# Antibody Fv variants against an Enterococcus bacteriocin immunity protein

The target was the bacteriocin immunity protein from Enterococcus: MSDLKWYAGGAERKKEAMKLIESLMAELPNEAHLEPLRKMLVSYHEELMKEQSAIPYILSRFNIEVSKVLLDHGITLSEKPAEQLKELSRLSNIRYGY

The starting antibody Fv, numbered sequentially along each chain, was: VH: QVQLQESGPGLVKPSETLSLTCTVSGFSISFQFWHWVRQAPGKGLEWLGVILNDVAMKYNTPFTSRLTISVDTSKNQFSLKLSSVTAADTAVYYCARMKDRYFAHWGQGTLVTVSS VL: EIVLTQSPDFQSVTPKEKVTITCRASQSIGSDLHWYQQKPDQSPKLLIKHASELQSGIPSRFSGSGSGTDFTLTINSLEAEDAATYYCQQNLNMLVTFGQGTKLEIK

Predicted structure:
Amino acid sequence: MSDLKWYAGGAERKKEAMKLIESLMAELPNEAHLEPLRKMLVSYHEELMKEQSAIPYILSRFNIEVSKVLLDHGITLSEKPAEQLKELSRLSNIRYGY
Amino acid sequence: QVQLQESGPGLVKPSETLSLTCTVSGFSISFQFWHWVRQAPGKGLEWLGVILNDVAMKYNTPFTSRLTISVDTSKNQFSLKLSSVTAADTAVYYCARMKDRYFAHWGQGTLVTVSS
Amino acid sequence: EIVLTQSPDFQSVTPKEKVTITCRASQSIGSDLHWYQQKPDQSPKLLIKHASELQSGIPSRFSGSGSGTDFTLTINSLEAEDAATYYCQQNLNMLVTFGQGTKLEIK
């Protein structure tokens, strides 16, 4: 794996974001009340894969939209999934050289 | 352990803005549902609103024009501002953390009196 | 808006008696109805979550039941320390409402 902290370009962010989303989907219980979150995660995974918009823009929207999905559907998360979302949110705000 | 503590002025003049802060300790404020609930003297509990990550909010309908809830992640605090207050806004104000659709943690409450 | 209506508003009860408090929702909320106890000058304290799940540390004389629109909090063999006001709460679509409260007095 190359120097992610020296490379704040879209390709490295894309790789890390997709890995985090995949991990988060694997950690979520298969319960009906979590379906809105799971659908949103799948949608963003597909959007990142297609890369029809700039990666920083996709990630910036992700943080706002995940917060709205959680609120609108009253989804509370245990510590592990919540920490994974926090890591994913950090990628949308990562500064070059870190 | 998770602890919530309300702080702010206990006396506010009519027509001014009521401003309160909830300090959260023992838990990160990110990706948790933070609520304000109030209770007028001798009355029941009244939900005011909720915030998640300083970007997603819902306010109880009567308060949508006067209420603002915000988060300061760097201080691990969230806040309430209620504008244009009247005597009807006199109440004990609680901050609370929601877990699985119920309120798992409550602050001790702070009385705010709206009076000339 | 989902209105929660509790019954009764007030009840004076002798110790050791069984107490039943009801909460009726204006529309179905499944099992997502929670019960709180509030003593004078204290914050609310969670008793029952999701209609029937007893919160850790709460005495087993408290129980809850119901689903849909009709819910019940039961206190078997009331004790003096149970004098308090009781509230039900729901959270459909993260638009929280509370019942108006039921005040229990001893003696």

All structures and binding effects described here were predicted by computation rather than measured.

## Step 1: heavy-chain R101Y

R101Y underperformed the starting design in silico and was dropped. Heavy-chain R101, in CDR-H3, had only grazed target G74 and T76. The variant could not be placed reliably, and such faint contacts did not explain the setback.

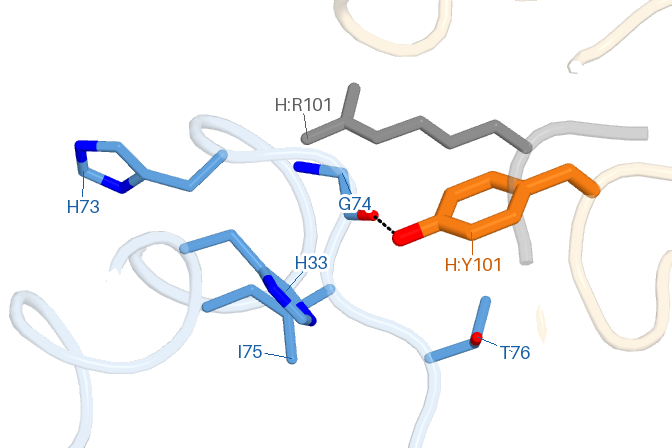
Heavy-chain R101Y near target H73, G74 and T76, with the old side chain gray, the new one orange and target residues blue. Here and below, any dashes link polar atoms that lie close in one sampled model; some don't hold up in repeat predictions, and the text doesn't count them.

## Step 2: heavy-chain K58I

K58I was computed to be strongly unfavorable, so the starting design remained the incumbent. In CDR-H2, heavy-chain K58 had lain against target L71 and formed a salt bridge with D72. Isoleucine cannot pair with a carboxylate, a plausible reason for the loss, although the variant's binding geometry was uncertain.

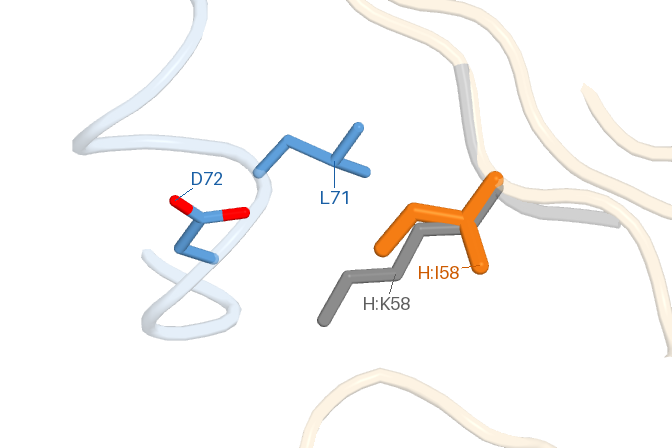
Heavy-chain K58I, superimposed on the earlier design's pose, beside target L71 and D72.

## Step 3: heavy-chain F31H

In silico, F31H underperformed the incumbent and was set aside. The CDR-H1 phenylalanine had spread across target A82, L85, K86 and S89, whereas histidine kept only K86. Heavy-chain F33 and A56 also lost their packing with target T76 and K68, respectively, and heavy-chain N53 lost its hydrogen bond to target S67. The smaller, more polar ring probably suited this helical surface less well.

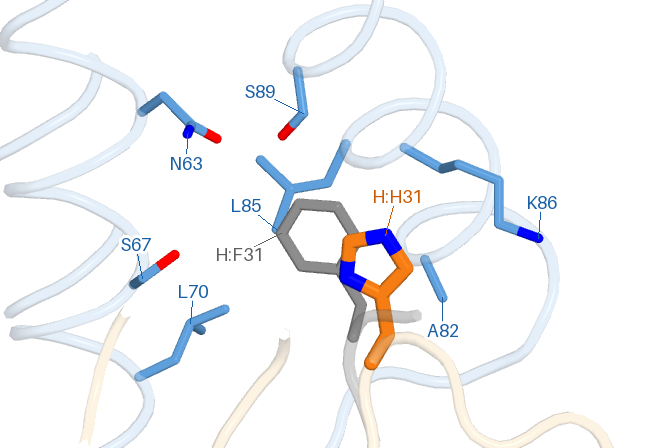
Heavy-chain F31H with target residues including A82, L85, K86 and S89.

## Step 4: heavy-chain N53L

N53L underperformed by a wide margin in silico, leaving the incumbent in place. Heavy-chain N53, in CDR-H2, had hydrogen-bonded to target S67. Leucine is similar in size but has no polar group, so losing that bond was a likely cause, though there was no dependable model to confirm it.

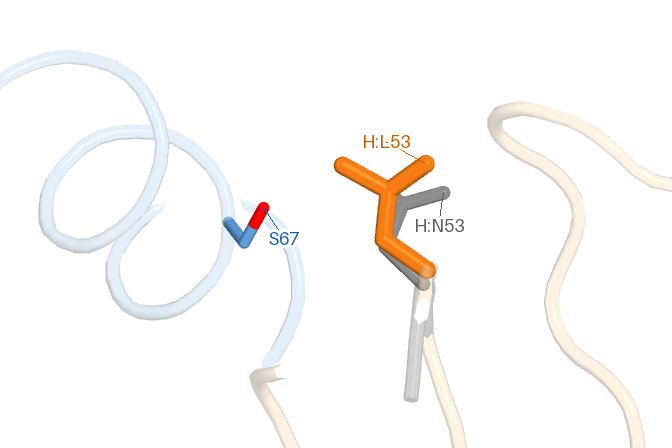
Heavy-chain N53L next to target S67.

## Step 5: heavy-chain N53Y

N53Y was computed to be highly unfavorable against the incumbent and was discarded. Its placement was unresolved. Tyrosine can hydrogen-bond, but its hydroxyl lies much farther out than the asparagine amide. Together with leucine, it suggested that target S67 was best met by a short polar side chain.

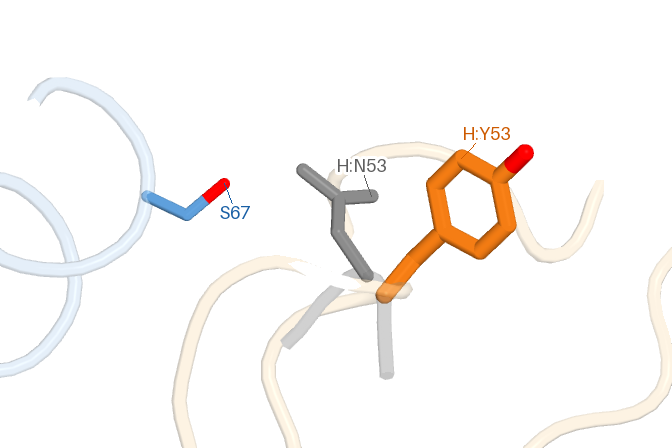
Heavy-chain N53Y, overlaid on the earlier design's pose, with target S67.

## Step 6: heavy-chain L52S

With L52S, the design greatly underperformed in silico, and the incumbent stood. Heavy-chain L52, in CDR-H2, had rested on target S67 and L70. No trustworthy arrangement emerged for serine, which may have offered too little nonpolar surface to cover this part of the helix.

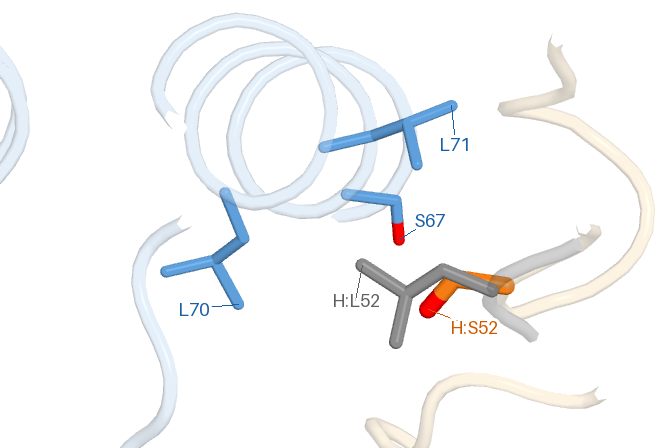
Heavy-chain L52S alongside target S67, L70 and L71.

## Step 7: heavy-chain L52V

L52V outperformed the starting design in silico and became the incumbent. Valine kept the contact with target S67 and gave up L70, while heavy-chain V55 gained packing against target I64. Read alongside serine, this suggested that a shorter side chain let the loop settle better, provided it stayed hydrophobic.

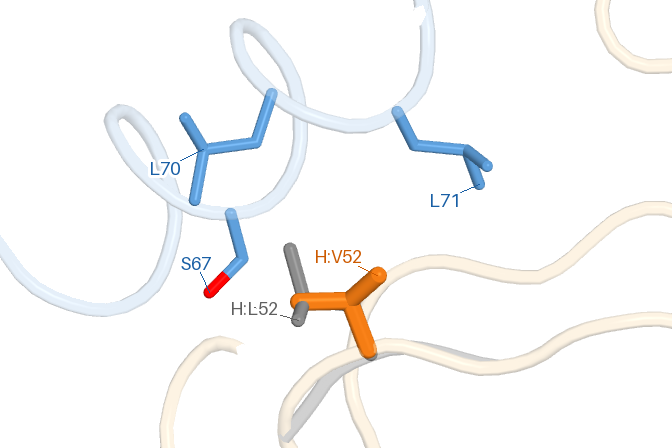
Heavy-chain L52V alongside target S67, L70 and L71.

## Step 8: heavy-chain F33D

On the L52V incumbent, F33D was computed to be very unfavorable and was rejected. Heavy-chain F33, in CDR-H1, had covered target L70 and L71 on the helix and G74, I75 and T76 in the following loop. The variant yielded no reliable complex, but burying a charge against this largely nonpolar patch would presumably be costly.

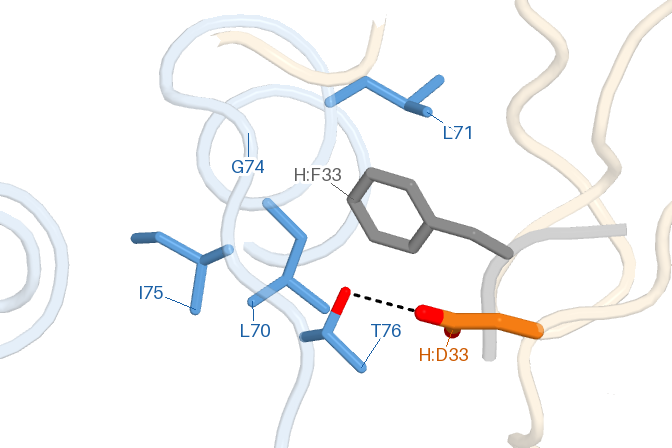
Heavy-chain F33D with target L70, L71, G74, I75 and T76.

## Step 9: heavy-chain S30Q

S30Q was computed to be roughly neutral and was not carried forward. At this CDR-H1 position, serine and glutamine both leaned on target K86. Heavy-chain D100 gained packing with target T76, while heavy-chain S28 lost a hydrogen bond to target K86, changes that may have offset each other.

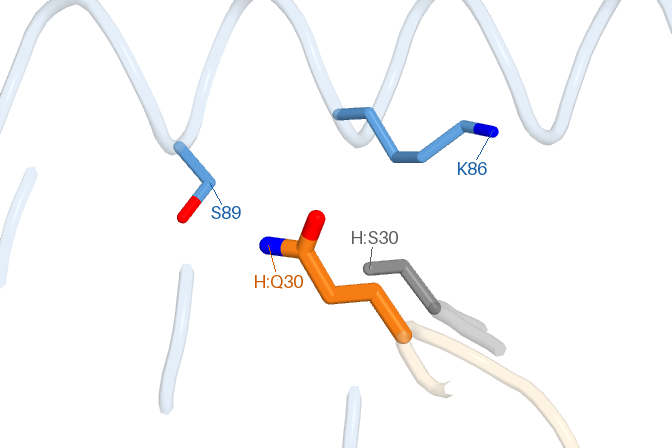
Heavy-chain S30Q near target K86 and S89.

## Step 10: heavy-chain F33Y

F33Y heavily underperformed the incumbent in silico and was dropped. Tyrosine still packed against target L70, L71 and I75, though no longer G74 or T76, and hydrogen-bonded to the backbone of L70 and I75. Heavy-chain R101 gained a bond to the target G74 backbone, and heavy-chain F31 lost its contact with target L70. The added bonds apparently did not repay the cost of fitting a longer, more polar side chain here.

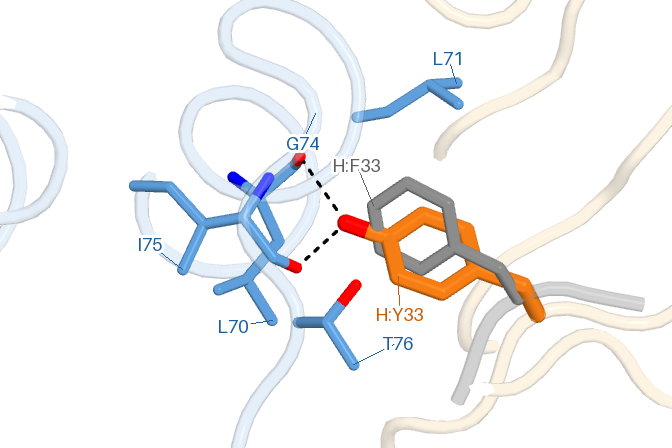
Heavy-chain F33Y beside target L70, L71, G74, I75 and T76.

## Step 11: heavy-chain R101T

R101T ran about level with the incumbent in silico, so arginine stayed. In the incumbent, heavy-chain R101 hydrogen-bonded to the backbone of target H73; threonine made no persistent contact. Heavy-chain F31 picked up target A82, and light-chain M94 lost target G74. The arginine's bond seemed to contribute little overall.

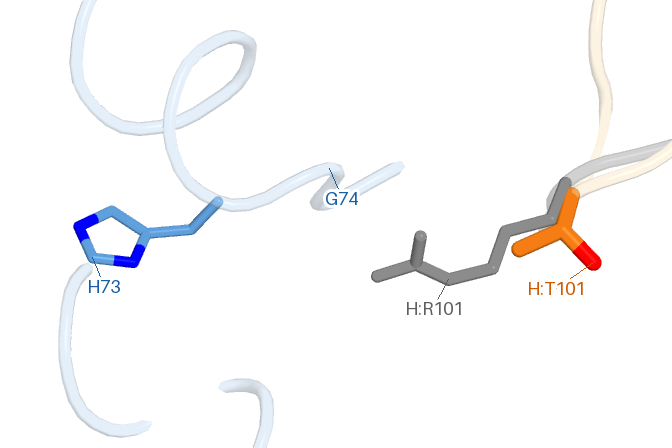
Heavy-chain R101T near target H73 and G74.

## Step 12: heavy-chain F33W

Computed to be strongly unfavorable, F33W did not displace the incumbent. The variant could not be positioned with confidence. Tryptophan may simply have been too bulky for the space phenylalanine occupied between target L70, L71 and the adjoining loop, a reading consistent with tyrosine.

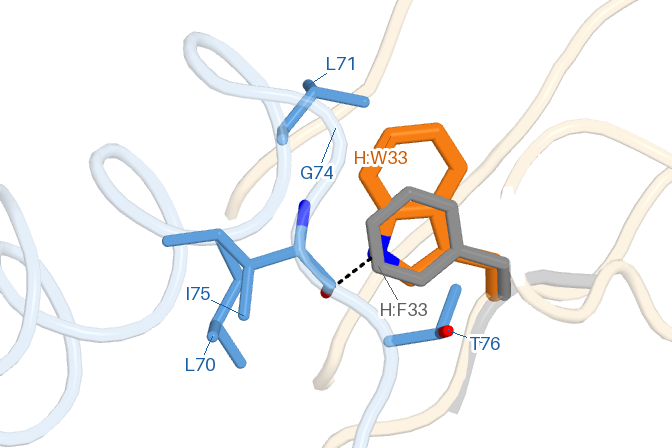
Heavy-chain F33W with target L70, L71, G74, I75 and T76.

## Step 13: heavy-chain Q32M

Q32M underperformed the incumbent severely in silico and was discarded. Heavy-chain Q32, in CDR-H1, had only brushed target L77 and A82, and the variant's geometry was uncertain. Those contacts did not account for so large an effect.

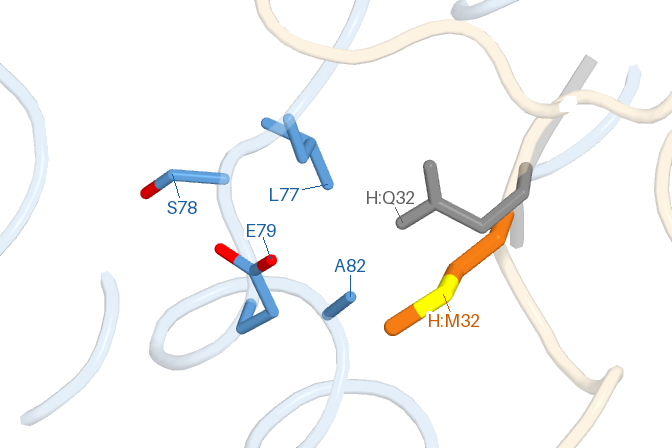
Heavy-chain Q32M near target L77, S78, E79 and A82.

## Step 14: heavy-chain R101K

R101K left the computed outcome essentially unchanged and was not adopted. Lysine preserved the charge but lost the bond to the target H73 backbone and found no stable partner. As with threonine, the bond appeared dispensable, so tyrosine's earlier penalty may have reflected its bulky ring.

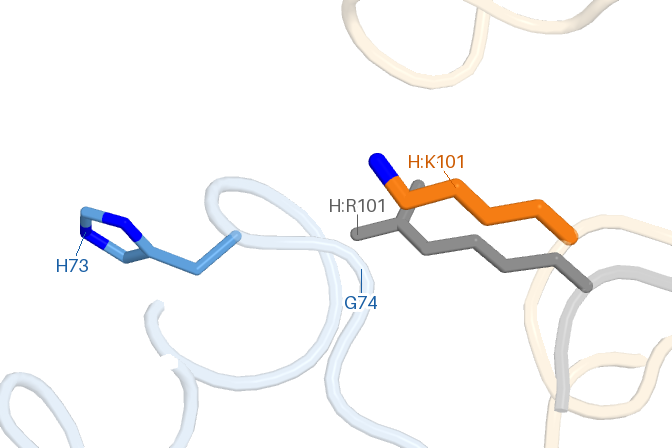
Heavy-chain R101K beside target H73 and G74.

## Step 15: heavy-chain F33L

F33L was computed to be favorable and joined L52V in the incumbent. Leucine only skimmed target L70, L71, G74 and I75, where phenylalanine had packed, and no longer reached T76. Heavy-chain K58 also lost its packing with target L71, as did light-chain M94 with target G74. These thinner contacts did not explain the gain. Across the variants tried, the simplest inference was that this position preferred a hydrophobic side chain of modest size.

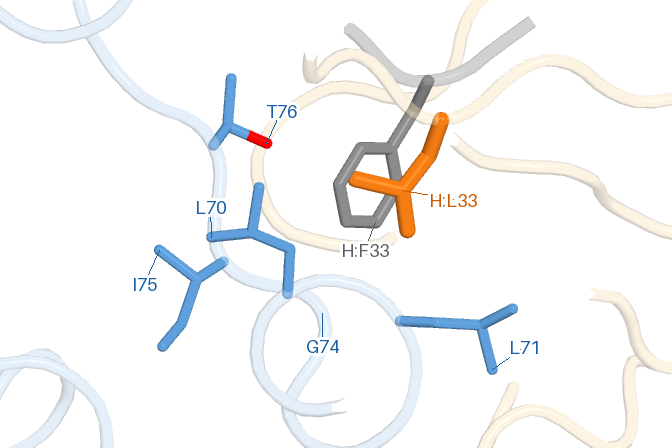
Heavy-chain F33L alongside target L70, L71, G74, I75 and T76.

## Step 16: heavy-chain M98Q

The M98Q variant outperformed the incumbent in silico and replaced it. In CDR-H3, methionine had scarcely reached target T76, whereas glutamine packed against it. Heavy-chain L33 settled onto target L70, heavy-chain R101 bonded to the target H73 backbone, and light-chain M94 regained target G74. A neutral amide may have suited the polar threonine better and helped seat the neighboring loops.

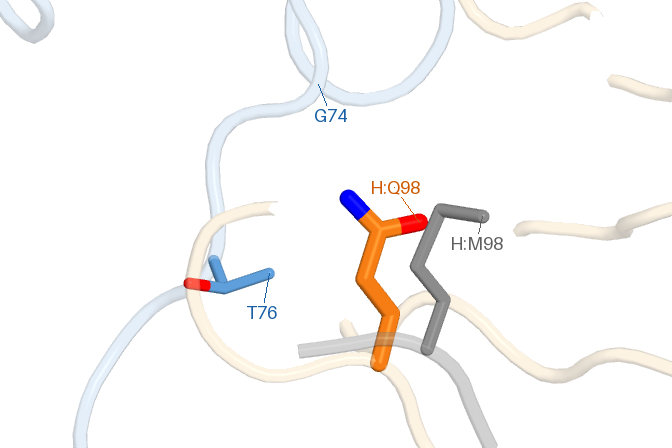
Heavy-chain M98Q with target G74 and T76.

## Step 17: heavy-chain Q98E

Q98E was computed to be unfavorable, and the incumbent kept glutamine. Glutamate made only glancing contact with target G74 and T76. Heavy-chain K99 now packed against T76, and heavy-chain L33 traded target L70 and G74 for L71. Since glutamate and glutamine have nearly the same shape, the negative charge was the likely liability.

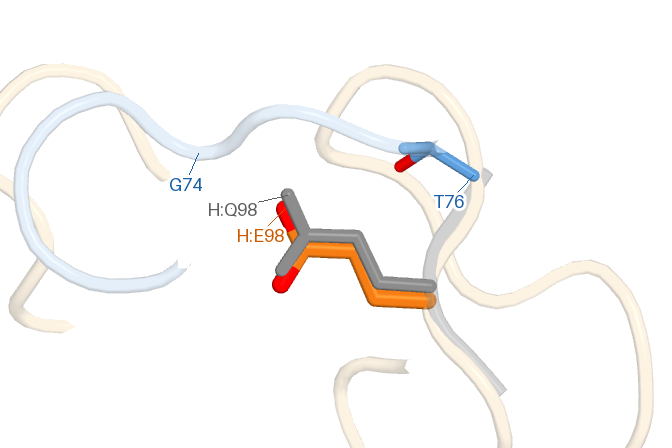
Heavy-chain Q98E with target G74 and T76.

## The final design: heavy-chain F33L, L52V and M98Q

The best design was the incumbent from step 16, which far outperformed the start in silico. It carried the heavy-chain mutations F33L, L52V and M98Q, with the light chain unchanged.

Its sequence was: VH: QVQLQESGPGLVKPSETLSLTCTVSGFSISFQLWHWVRQAPGKGLEWLGVIVNDVAMKYNTPFTSRLTISVDTSKNQFSLKLSSVTAADTAVYYCARQKDRYFAHWGQGTLVTVSS VL: EIVLTQSPDFQSVTPKEKVTITCRASQSIGSDLHWYQQKPDQSPKLLIKHASELQSGIPSRFSGSGSGTDFTLTINSLEAEDAATYYCQQNLNMLVTFGQGTKLEIK

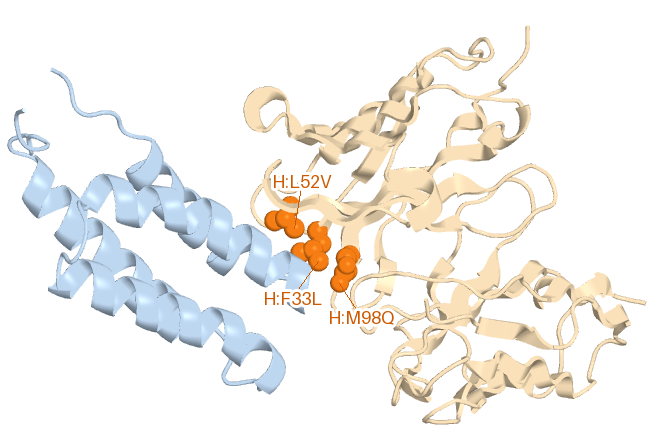
The whole final complex, with the target pale blue, the binder pale orange and the side chains of heavy-chain F33L, L52V and M98Q as orange spheres.

## What the predictions favored

The final interface was confidently modelled and lay mostly on the heavy chain. In CDR-H1, F31 packed against target V66, L70, L85, K86 and S89. Heavy-chain F27 met target E79, and heavy-chain S28 and S30 engaged target K86. Heavy-chain Q32 now hydrogen-bonded to the target L77 backbone, a possible clue to methionine's poor showing there.

In CDR-H2, V50, V52, V55 and A56 together covered target I64, S67, K68 and L71, while heavy-chain N53 bonded to S67. Heavy-chain Q98 and D100 met target T76, heavy-chain R101 bonded to the target H73 backbone, and light-chain M94 lay against target L71 and G74.

On the heavy chain, the predictions favored a nonpolar aromatic ring at 31, compact aliphatic side chains at 33 and 52, and neutral amides at 32, 53 and 98. They also favored lysine over isoleucine at 58, although its salt bridge was not among the final contacts. Position 30 tolerated glutamine, and 101 tolerated threonine or lysine. The choices to avoid, as modelled, were histidine at 31, aspartate or larger aromatics at 33, serine at 52, hydrophobic or aromatic replacements for the amides, glutamate at 98 and tyrosine at 101.